# Editing a nanobody against a GIY-YIG nuclease family protein

The starting design is a nanobody modelled against a GIY-YIG nuclease family protein from an unclassified Mesorhizobium. It lies across the target's strands and reaches the helices beside them.

Target sequence: MRFYEYVYFIKPVGMDGPVKIGCTIDVQKRLRELEKSSPMQLEVAAFVRGGLGLERKLHAYFQASHSHGEWFHRSIALAHLIEKLRNGVAISDAIDLSGVKILRSGVLAASVRELRPDLFEVA

Starting design: EVQLVESGGGVVQPGGSLRLSCVASRIDFDIDIMAWYRQTPGNQRDWLATISYDLFTIYADSVKGRFTVSRDNAKNTVYLQMNSLRPEDTALYYCRDQDNSYWGQGTLVTVSS

A model of the two together, with the target as the first chain:
Amino acid sequence: MRFYEYVYFIKPVGMDGPVKIGCTIDVQKRLRELEKSSPMQLEVAAFVRGGLGLERKLHAYFQASHSHGEWFHRSIALAHLIEKLRNGVAISDAIDLSGVKILRSGVLAASVRELRPDLFEVA
Amino acid sequence: EVQLVESGGGVVQPGGSLRLSCVASRIDFDIDIMAWYRQTPGNQRDWLATISYDLFTIYADSVKGRFTVSRDNAKNTVYLQMNSLRPEDTALYYCRDQDNSYWGQGTLVTVSS
């Protein structure tokens, strides 16, 4: 049996956010686990092939919109990413993570946010 | 090169059903996340459904409850079962590997009385 890792984007049904960005080998099982501790029904907005490295880069990229744990406020940039992924744009084309540097403090390389602060405003 | 070939389209009455197939042309092709799209003239392709290798699925709201995506990994084939078809489902239907840049010729579905 073949196993792949996925990075997922999970949100409450009927809401714009927040969005959980995580990594799993079994998206269905992970969704059910998250729903057990959630007061609301959840849904997978998008998912892509990728592991902990991709997850960590996405967490760093979206840190300005971070809420708590692995949950992020729905920013314009995050909404655009999810839309591109749904429309079949490969993750490497949908978002440029080449400037992301993961430090112990969580400080981002300031390449995208400093140039386009409007993309990190809450949508 | 690997190609994804859609088939199973045709003319059907409203309320009818069709089953579309998407076959990879080479069996050594690695197919993980597959999706179905449709397109009407003058419009961009609309996403319909996505399925992973381990059979996890998500659906666009417009087709949820009416369309079912499935796959047979031994055959490198993905299916779209379309039930309760409506005239607005008339379109050219495509499948795609999430990492693949190719769009095939598609298969035409026409829903008319």

Residues are numbered sequentially along each chain, not by an antibody scheme. Target Phe47 is central, surrounded by binder Ile33 from CDR1 and Thr50, Ser52, Phe56 and Ile58 from CDR2. On one flank, binder Asp30 and Asp32 pair with target arginines. On the other, the binder's framework Tyr37 and CDR3 Arg96 hydrogen-bond to the backbone around target Gly88.

All structures and binding changes here come from computation, not measurement.

## Trial 1: S52D and Y53S

In CDR2, Ser52 rests against target Phe47, and Tyr53 against target Arg2. With S52D and Y53S, predicted affinity falls sharply.

The variant cannot be placed reliably, so its contacts are unknown. A charge beside the phenyl ring may be costly, as may the loss of the tyrosine.

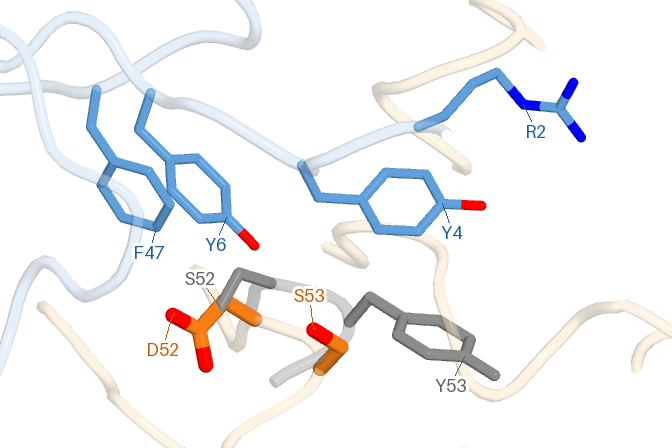
S52D and Y53S near target Arg2, Tyr4, Tyr6 and Phe47, with old side chains gray, new ones orange and target residues blue. Throughout, dashed lines are the polar contacts of just the one model drawn; only those that persist from model to model count as bonds in the text.

## Trial 2: D32M and Y53V

Binder Asp32 lies against target Tyr4, hydrogen-bonds to Tyr6 and forms a salt bridge with Arg49, while binder Tyr53 meets target Arg2. The computed binding call for D32M with Y53V is a loss.

Met32 only grazes target Arg49, and Val53 settles against target Tyr4. Binder Ile31 gains contacts with both, but these probably cannot repay the lost carboxylate interactions.

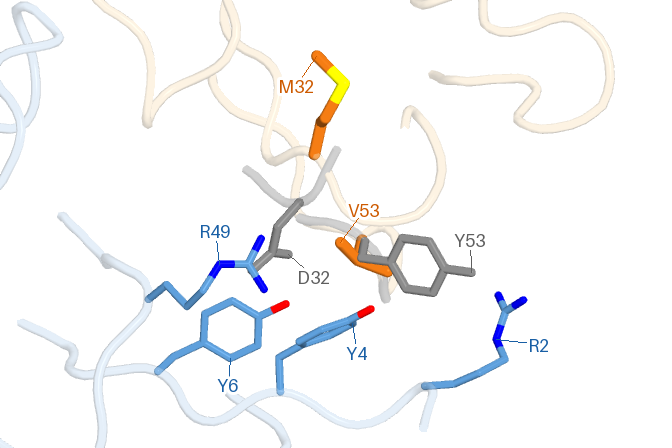
D32M and Y53V beside target Arg2, Tyr4, Tyr6 and Arg49.

## Trial 3: F56P and R96L

Binder Phe56 nestles among target Val27, Gln28, Val44 and Phe47, and binder Arg96 bonds to the backbone of target Gly88. Following F56P and R96L, the binder is predicted to bind far more weakly.

No dependable complex emerges. Proline lacks the aromatic surface and leucine's side chain cannot donate a hydrogen bond, so either could be responsible.

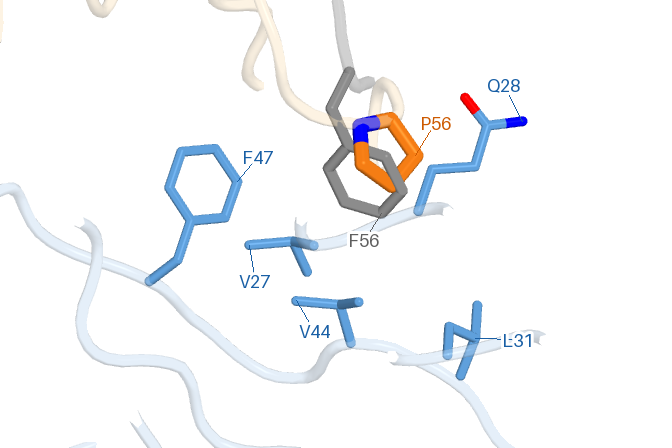
F56P among target Val27, Gln28, Val44 and Phe47.

## Trial 4: D54Y and I58S

Binder Asp54 just brushes target Ile25, whereas binder Ile58 covers target Val44 and Phe47. With D54Y and I58S, modelled affinity drops steeply.

The new arrangement is uncertain. A small, polar serine would plausibly leave that hydrophobic patch uncovered, though the bulky tyrosine may also interfere.

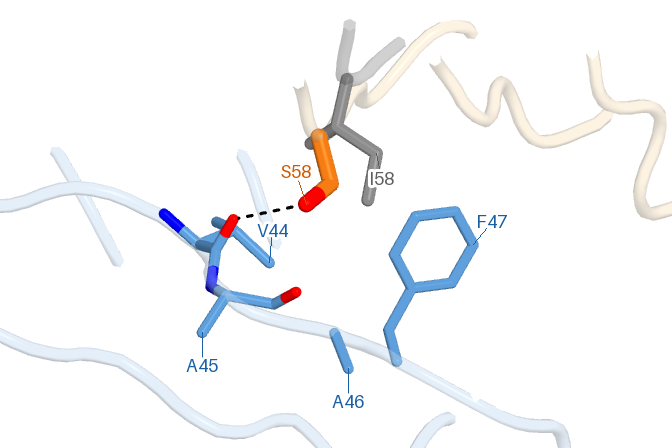
I58S beside target Val44, Ala45, Ala46 and Phe47.

## Trial 5: D30Y, F56V, R96K and Q98R

These edits replace binder Asp30, salt-bridged to target Arg2, and binder Phe56, seated by target Val44. They also replace Arg96 and Gln98, which bond to the target backbone at Gly88 and Phe47 respectively. The predicted call is a large loss.

With no trustworthy pose and so many interactions altered together, the cause cannot be assigned.

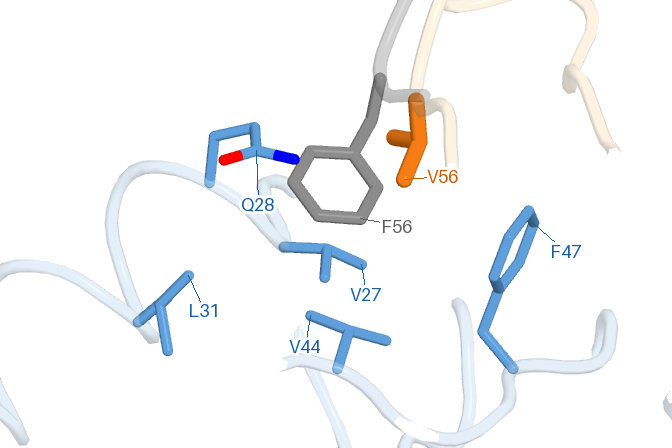
F56V near target Val27, Gln28, Val44 and Phe47.

## Trial 6: Y53P, F56M, I58V and R96N

Binder Tyr53 touches target Arg2, binder Phe56 and Ile58 share target Val44 and Phe47, and binder Arg96 reaches target Gly88. Following these edits, binding is expected to be much weaker.

The binder's position is unresolved. Methionine and valine are still hydrophobic, so shape may matter too, although the proline or asparagine could account for the result.

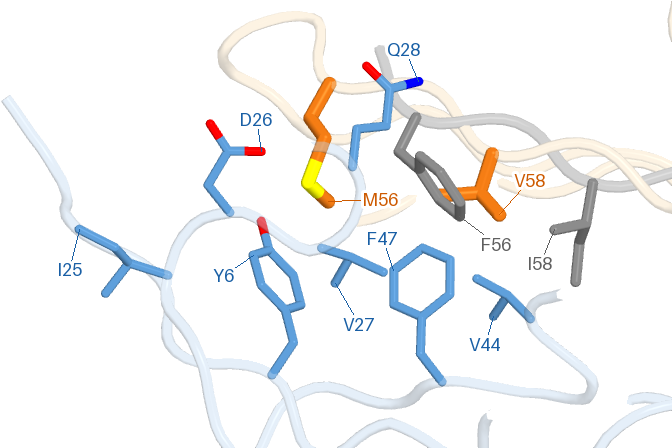
F56M and I58V with target Val27, Gln28, Val44 and Phe47.

## Trial 7: S52V and D54Y

Binder Ser52 adjoins target Phe47, and binder Asp54 skims target Ile25. When S52V and D54Y modify the binder, its predicted affinity falls a long way.

There are no reliable contacts to inspect. D54Y has now appeared in two large losses, which makes it suspect, but valine also removes the hydroxyl at position 52.

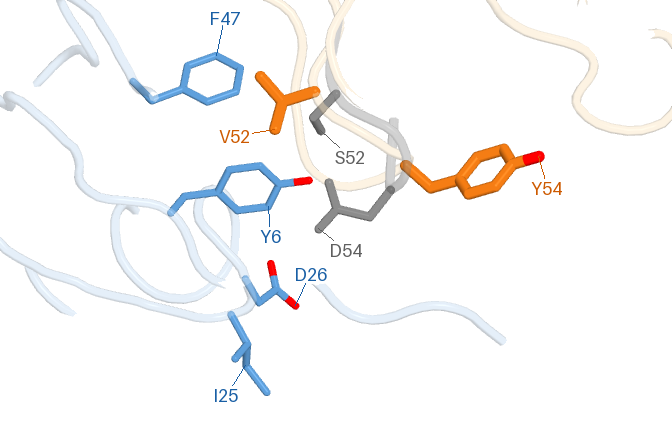
S52V and D54Y laid onto the earlier design's pose, near target Tyr6, Ile25 and Phe47.

## Trial 8: D54I and R96K

Binder Asp54 has only its glancing contact with target Ile25, while binder Arg96 both leans on and bonds to target Gly88. The computed call for D54I with R96K is a heavy loss.

No clear binding mode results. Lysine keeps the charge but may lack arginine's reach and hydrogen-bonding geometry. Alternatively, position 54 may need an acid.

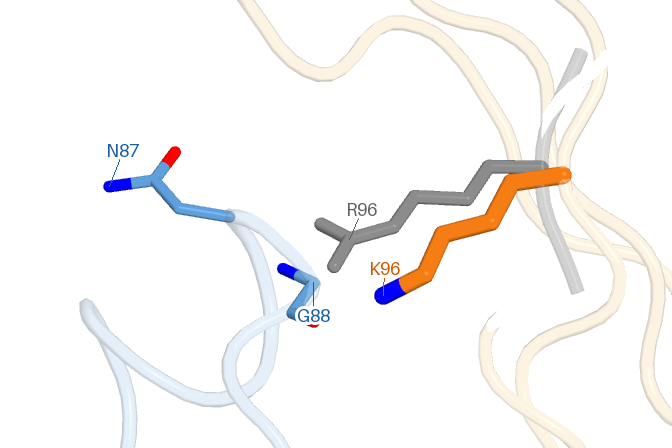
R96K beside target Asn87 and Gly88.

## Trial 9: S52N, Y53H, F56Y and I58L

Binder Ser52, Phe56 and Ile58 all border target Phe47, and binder Tyr53 meets target Arg2. Following these edits, the binder is modelled to bind far more weakly, and the starting design remains the running best.

Its placement is again doubtful. Each swap is chemically mild, which suggests that this surface is sensitive to shape.

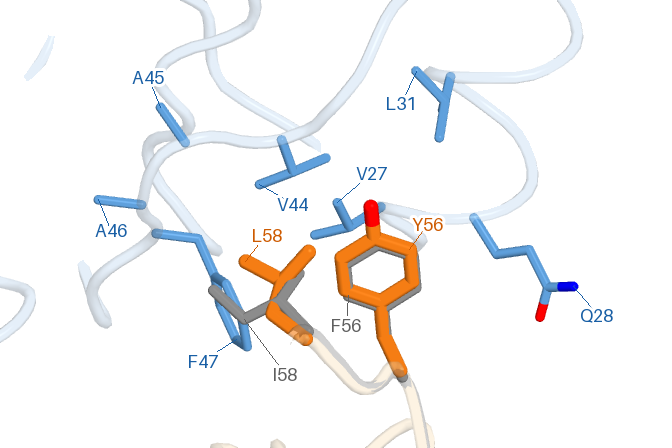
F56Y and I58L laid onto the earlier design's pose, near target Val27, Gln28, Val44 and Phe47.

## Trial 10: T50F and D54E

Binder Thr50 touches target Phe47, and binder Asp54 lies at the fringe by target Ile25. With T50F and D54E, predicted affinity rises, and both edits enter the running best.

Phe50 keeps target Phe47 and also reaches Arg86, while binder Ile58 adds target Ala46. Glu54 only brushes target Arg2 and Tyr6. The ring probably fills space between strand and helix that threonine leaves open, though the two edits are not tested apart.

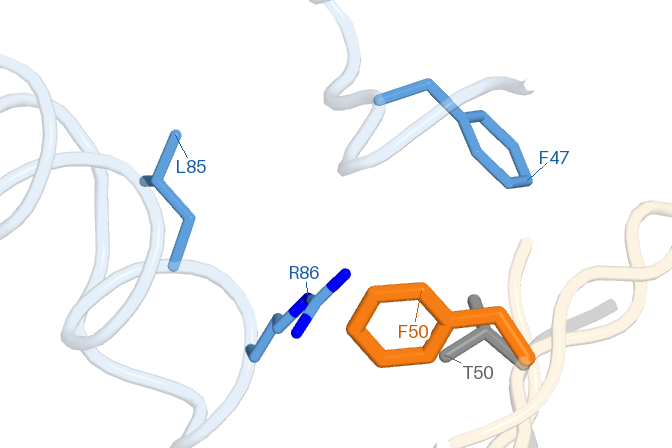
T50F beside target Phe47, Leu85 and Arg86.

## Trial 11: F29Y, D32Y, F50Y and Q98F

In the running best, Phe29 has no steady target contact, and Asp32 bonds to target Tyr6 and Arg49. Binder Phe50 spans target Phe47 and Arg86, while binder Gln98 now skims the region around target Gly88. The predicted call for these edits is a loss.

Tyr32 stays in contact but makes neither polar interaction. Tyr50 bonds to the backbone of target Leu85 and Arg86, while binder Tyr37 loses its bond to the latter. Phe98 meets target Gly88, Val89 and Ala90, and Tyr29 stays clear. The new contacts seem worth less than those given up.

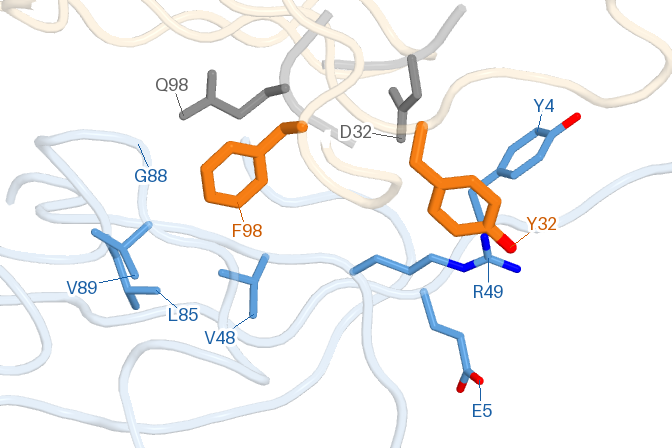
D32Y and Q98F with target Tyr4, Arg49, Gly88 and Val89.

## Trial 12: F56M and R96Y

Binder Phe56 sits among target Val27, Gln28, Val44 and Phe47, and binder Arg96 holds target Gly88. Following F56M and R96Y, predicted binding is much weaker.

Both new residues keep their predecessors' partners, so local contacts do not explain the drop. Elsewhere, binder Asp32 loses its salt bridge to target Arg49, which may contribute. Flexible methionine may also fit less snugly than a ring.

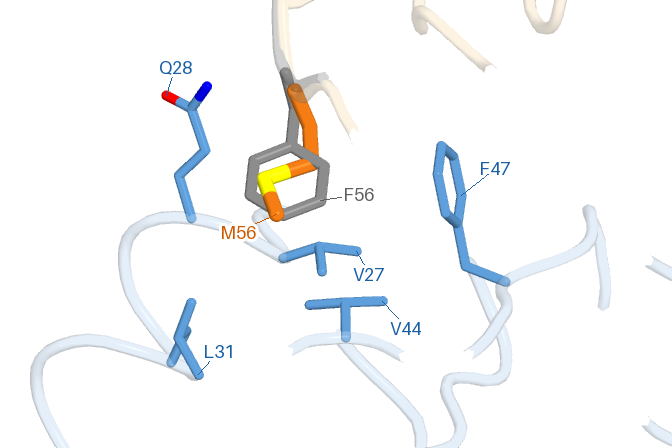
F56M among target Val27, Gln28, Val44 and Phe47.

## Trial 13: D30N, E54D, F56W and D99E

Binder Asp30 and Glu54 lightly touch target Arg2, binder Phe56 occupies its usual patch, and binder Asp99 pairs with target Arg49. With these edits, computed affinity falls steeply.

The model gives no credible placement. Tryptophan may be too large for the patch, but the other edits cloud that reading.

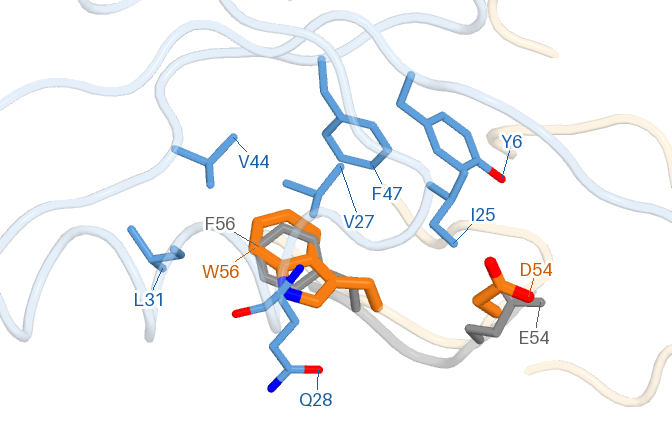
F56W and E54D near target Tyr6, Ile25, Val27, Val44 and Phe47.

## Trial 14: F50V and E54G

Binder Phe50 bridges target Phe47 and Arg86, and binder Glu54 grazes target Arg2 and Tyr6. The modelled call for F50V with E54G is a loss.

Val50 reaches only target Phe47, and Gly54 has no steady partner. Binder Tyr37 also loses its bonds to the target backbone. This fits a need for phenylalanine's bulk at position 50, although glycine could also loosen the loop.

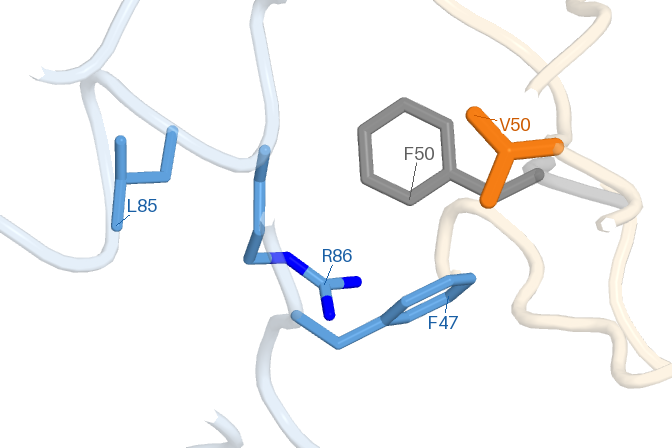
F50V beside target Phe47, Leu85 and Arg86.

## Trial 15: D30Q and I58W

Binder Asp30 sits loosely by target Arg2 and Tyr4, and binder Ile58 lies over target Val44, Ala46 and Phe47. Following D30Q and I58W, the binder is expected to bind far more weakly.

The complex is too uncertain to read. A large indole ring may not fit where isoleucine meets the strand.

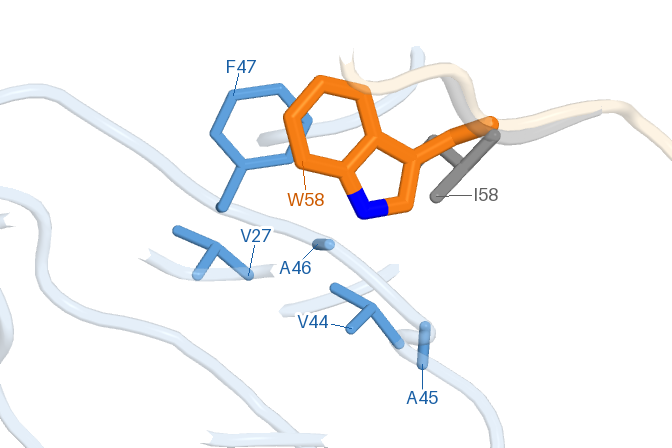
I58W laid onto the earlier design's pose, near target Val44, Ala46 and Phe47.

## Trial 16: I31H and S101P

Neither Ile31 in CDR1 nor Ser101 in CDR3 steadily touches the target. With I31H and S101P, predicted affinity rises, and both are carried forward.

The new residues make no steady contact either, so any effect is probably indirect, perhaps through loop shape. Binder Glu54 now rests on target Tyr6, and binder Gln98 bonds to the backbone of target Phe47 and touches Val48. However, binder Asp32 and Asp99 lose their salt bridges to target Arg49.

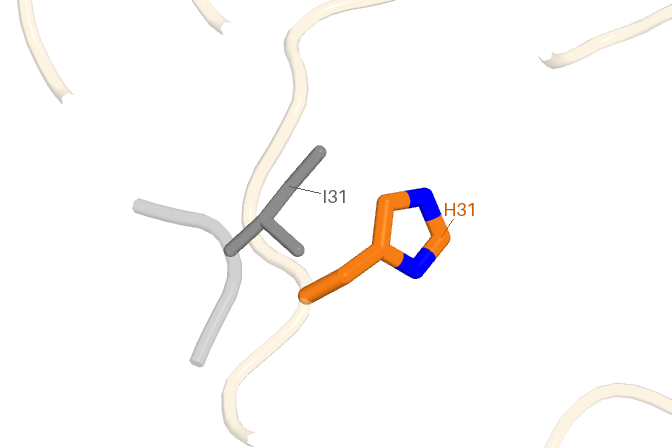
I31H, with no target residue close enough to be drawn.

## Trial 17: F29G, S52T, Y53S and D99S

Binder Phe29 has no steady target partner, and Ser52 now meets target Tyr6 and Phe47. Binder Tyr53 leans on target Tyr4, and binder Asp99 grazes target Ala90. The computed call is a gain, and all four edits join the running best.

Thr52 keeps both partners, Ser53 only brushes target Tyr4, and Gly29 and Ser99 make no steady contact. Binder Asp30 and Asp32 gain salt bridges to target Arg49, while binder Glu54 and Gln98 lose hydrogen bonds. The charge pairing may explain the gain, as may threonine's added bulk with a retained hydroxyl. Y53S also featured in trial 1, a reminder that a loss need not implicate every edit involved.

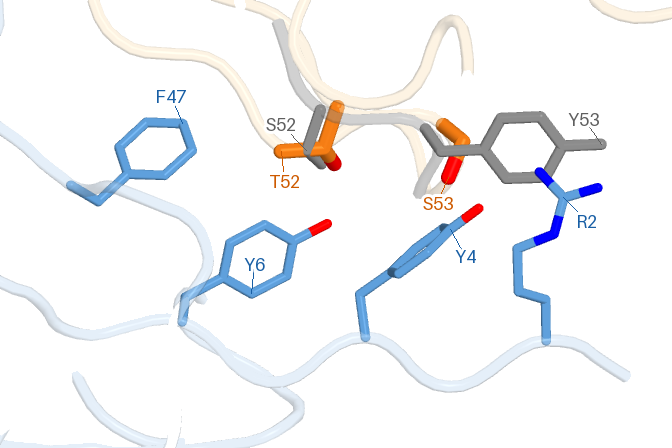
S52T and Y53S near target Arg2, Tyr4, Tyr6 and Phe47.

## Trial 18: F56I and Q98S

Binder Phe56 still contacts target Val27, Gln28, Val44 and Phe47, while binder Gln98 skims target Leu85, Arg86 and Gly88. Following F56I and Q98S, predicted binding is far weaker.

No convincing pose is found. Because the glutamine's contacts are so light, losing the flat ring is the likelier cause.

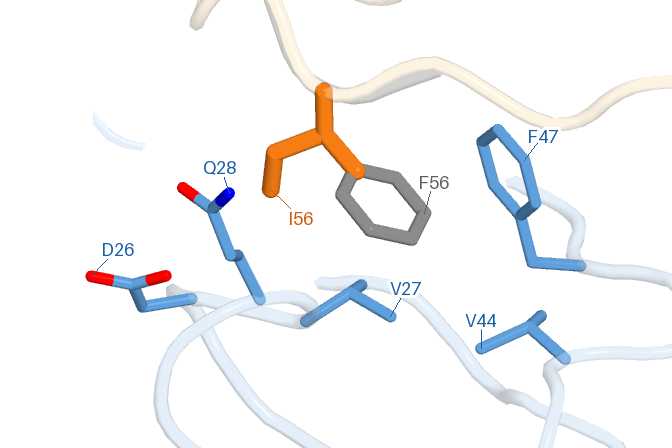
F56I laid onto the earlier design's pose, near target Val27, Gln28, Val44 and Phe47.

## The resulting design

The overall best comes from trial 17 and carries F29G, I31H, T50F, S52T, Y53S, D54E, D99S and S101P. It is predicted to bind far better than the start, with a confidently modelled interface.

Final design: EVQLVESGGGVVQPGGSLRLSCVASRIDGDHDIMAWYRQTPGNQRDWLAFITSELFTIYADSVKGRFTVSRDNAKNTVYLQMNSLRPEDTALYYCRDQSNPYWGQGTLVTVSS

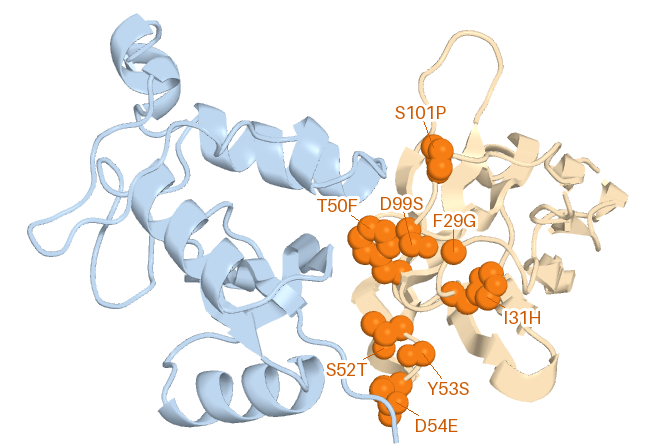
The whole final complex, with the target pale blue, the binder pale orange and side chains that differ from the start as orange spheres.

## What this target wants

No edit is tested alone, so preferences at single positions are inferences. The predictions favor a closely fitted, largely hydrophobic surface around target Phe47, built from binder Ile33, Phe50, Phe56 and Ile58, with a small hydroxyl-bearing residue at 52. Every replacement of Phe56 or Ile58, even a similar one, accompanies a large predicted loss.

Around that core, they favor binder aspartates at 30 and 32 facing target Arg49, and binder Tyr37 and Arg96 bonding to the backbone near target Gly88. In the binder's framework, Trp47 rests on target Arg86 and Lys64 pairs with target Glu43, though neither is varied.

Binder positions 29, 31, 53, 99 and 101 have room for change. The predictions argue against removing the CDR1 acids, replacing Arg96 even with lysine, putting a bulky uncharged residue in place of the acid at 54, or exchanging Phe50 for valine or tyrosine.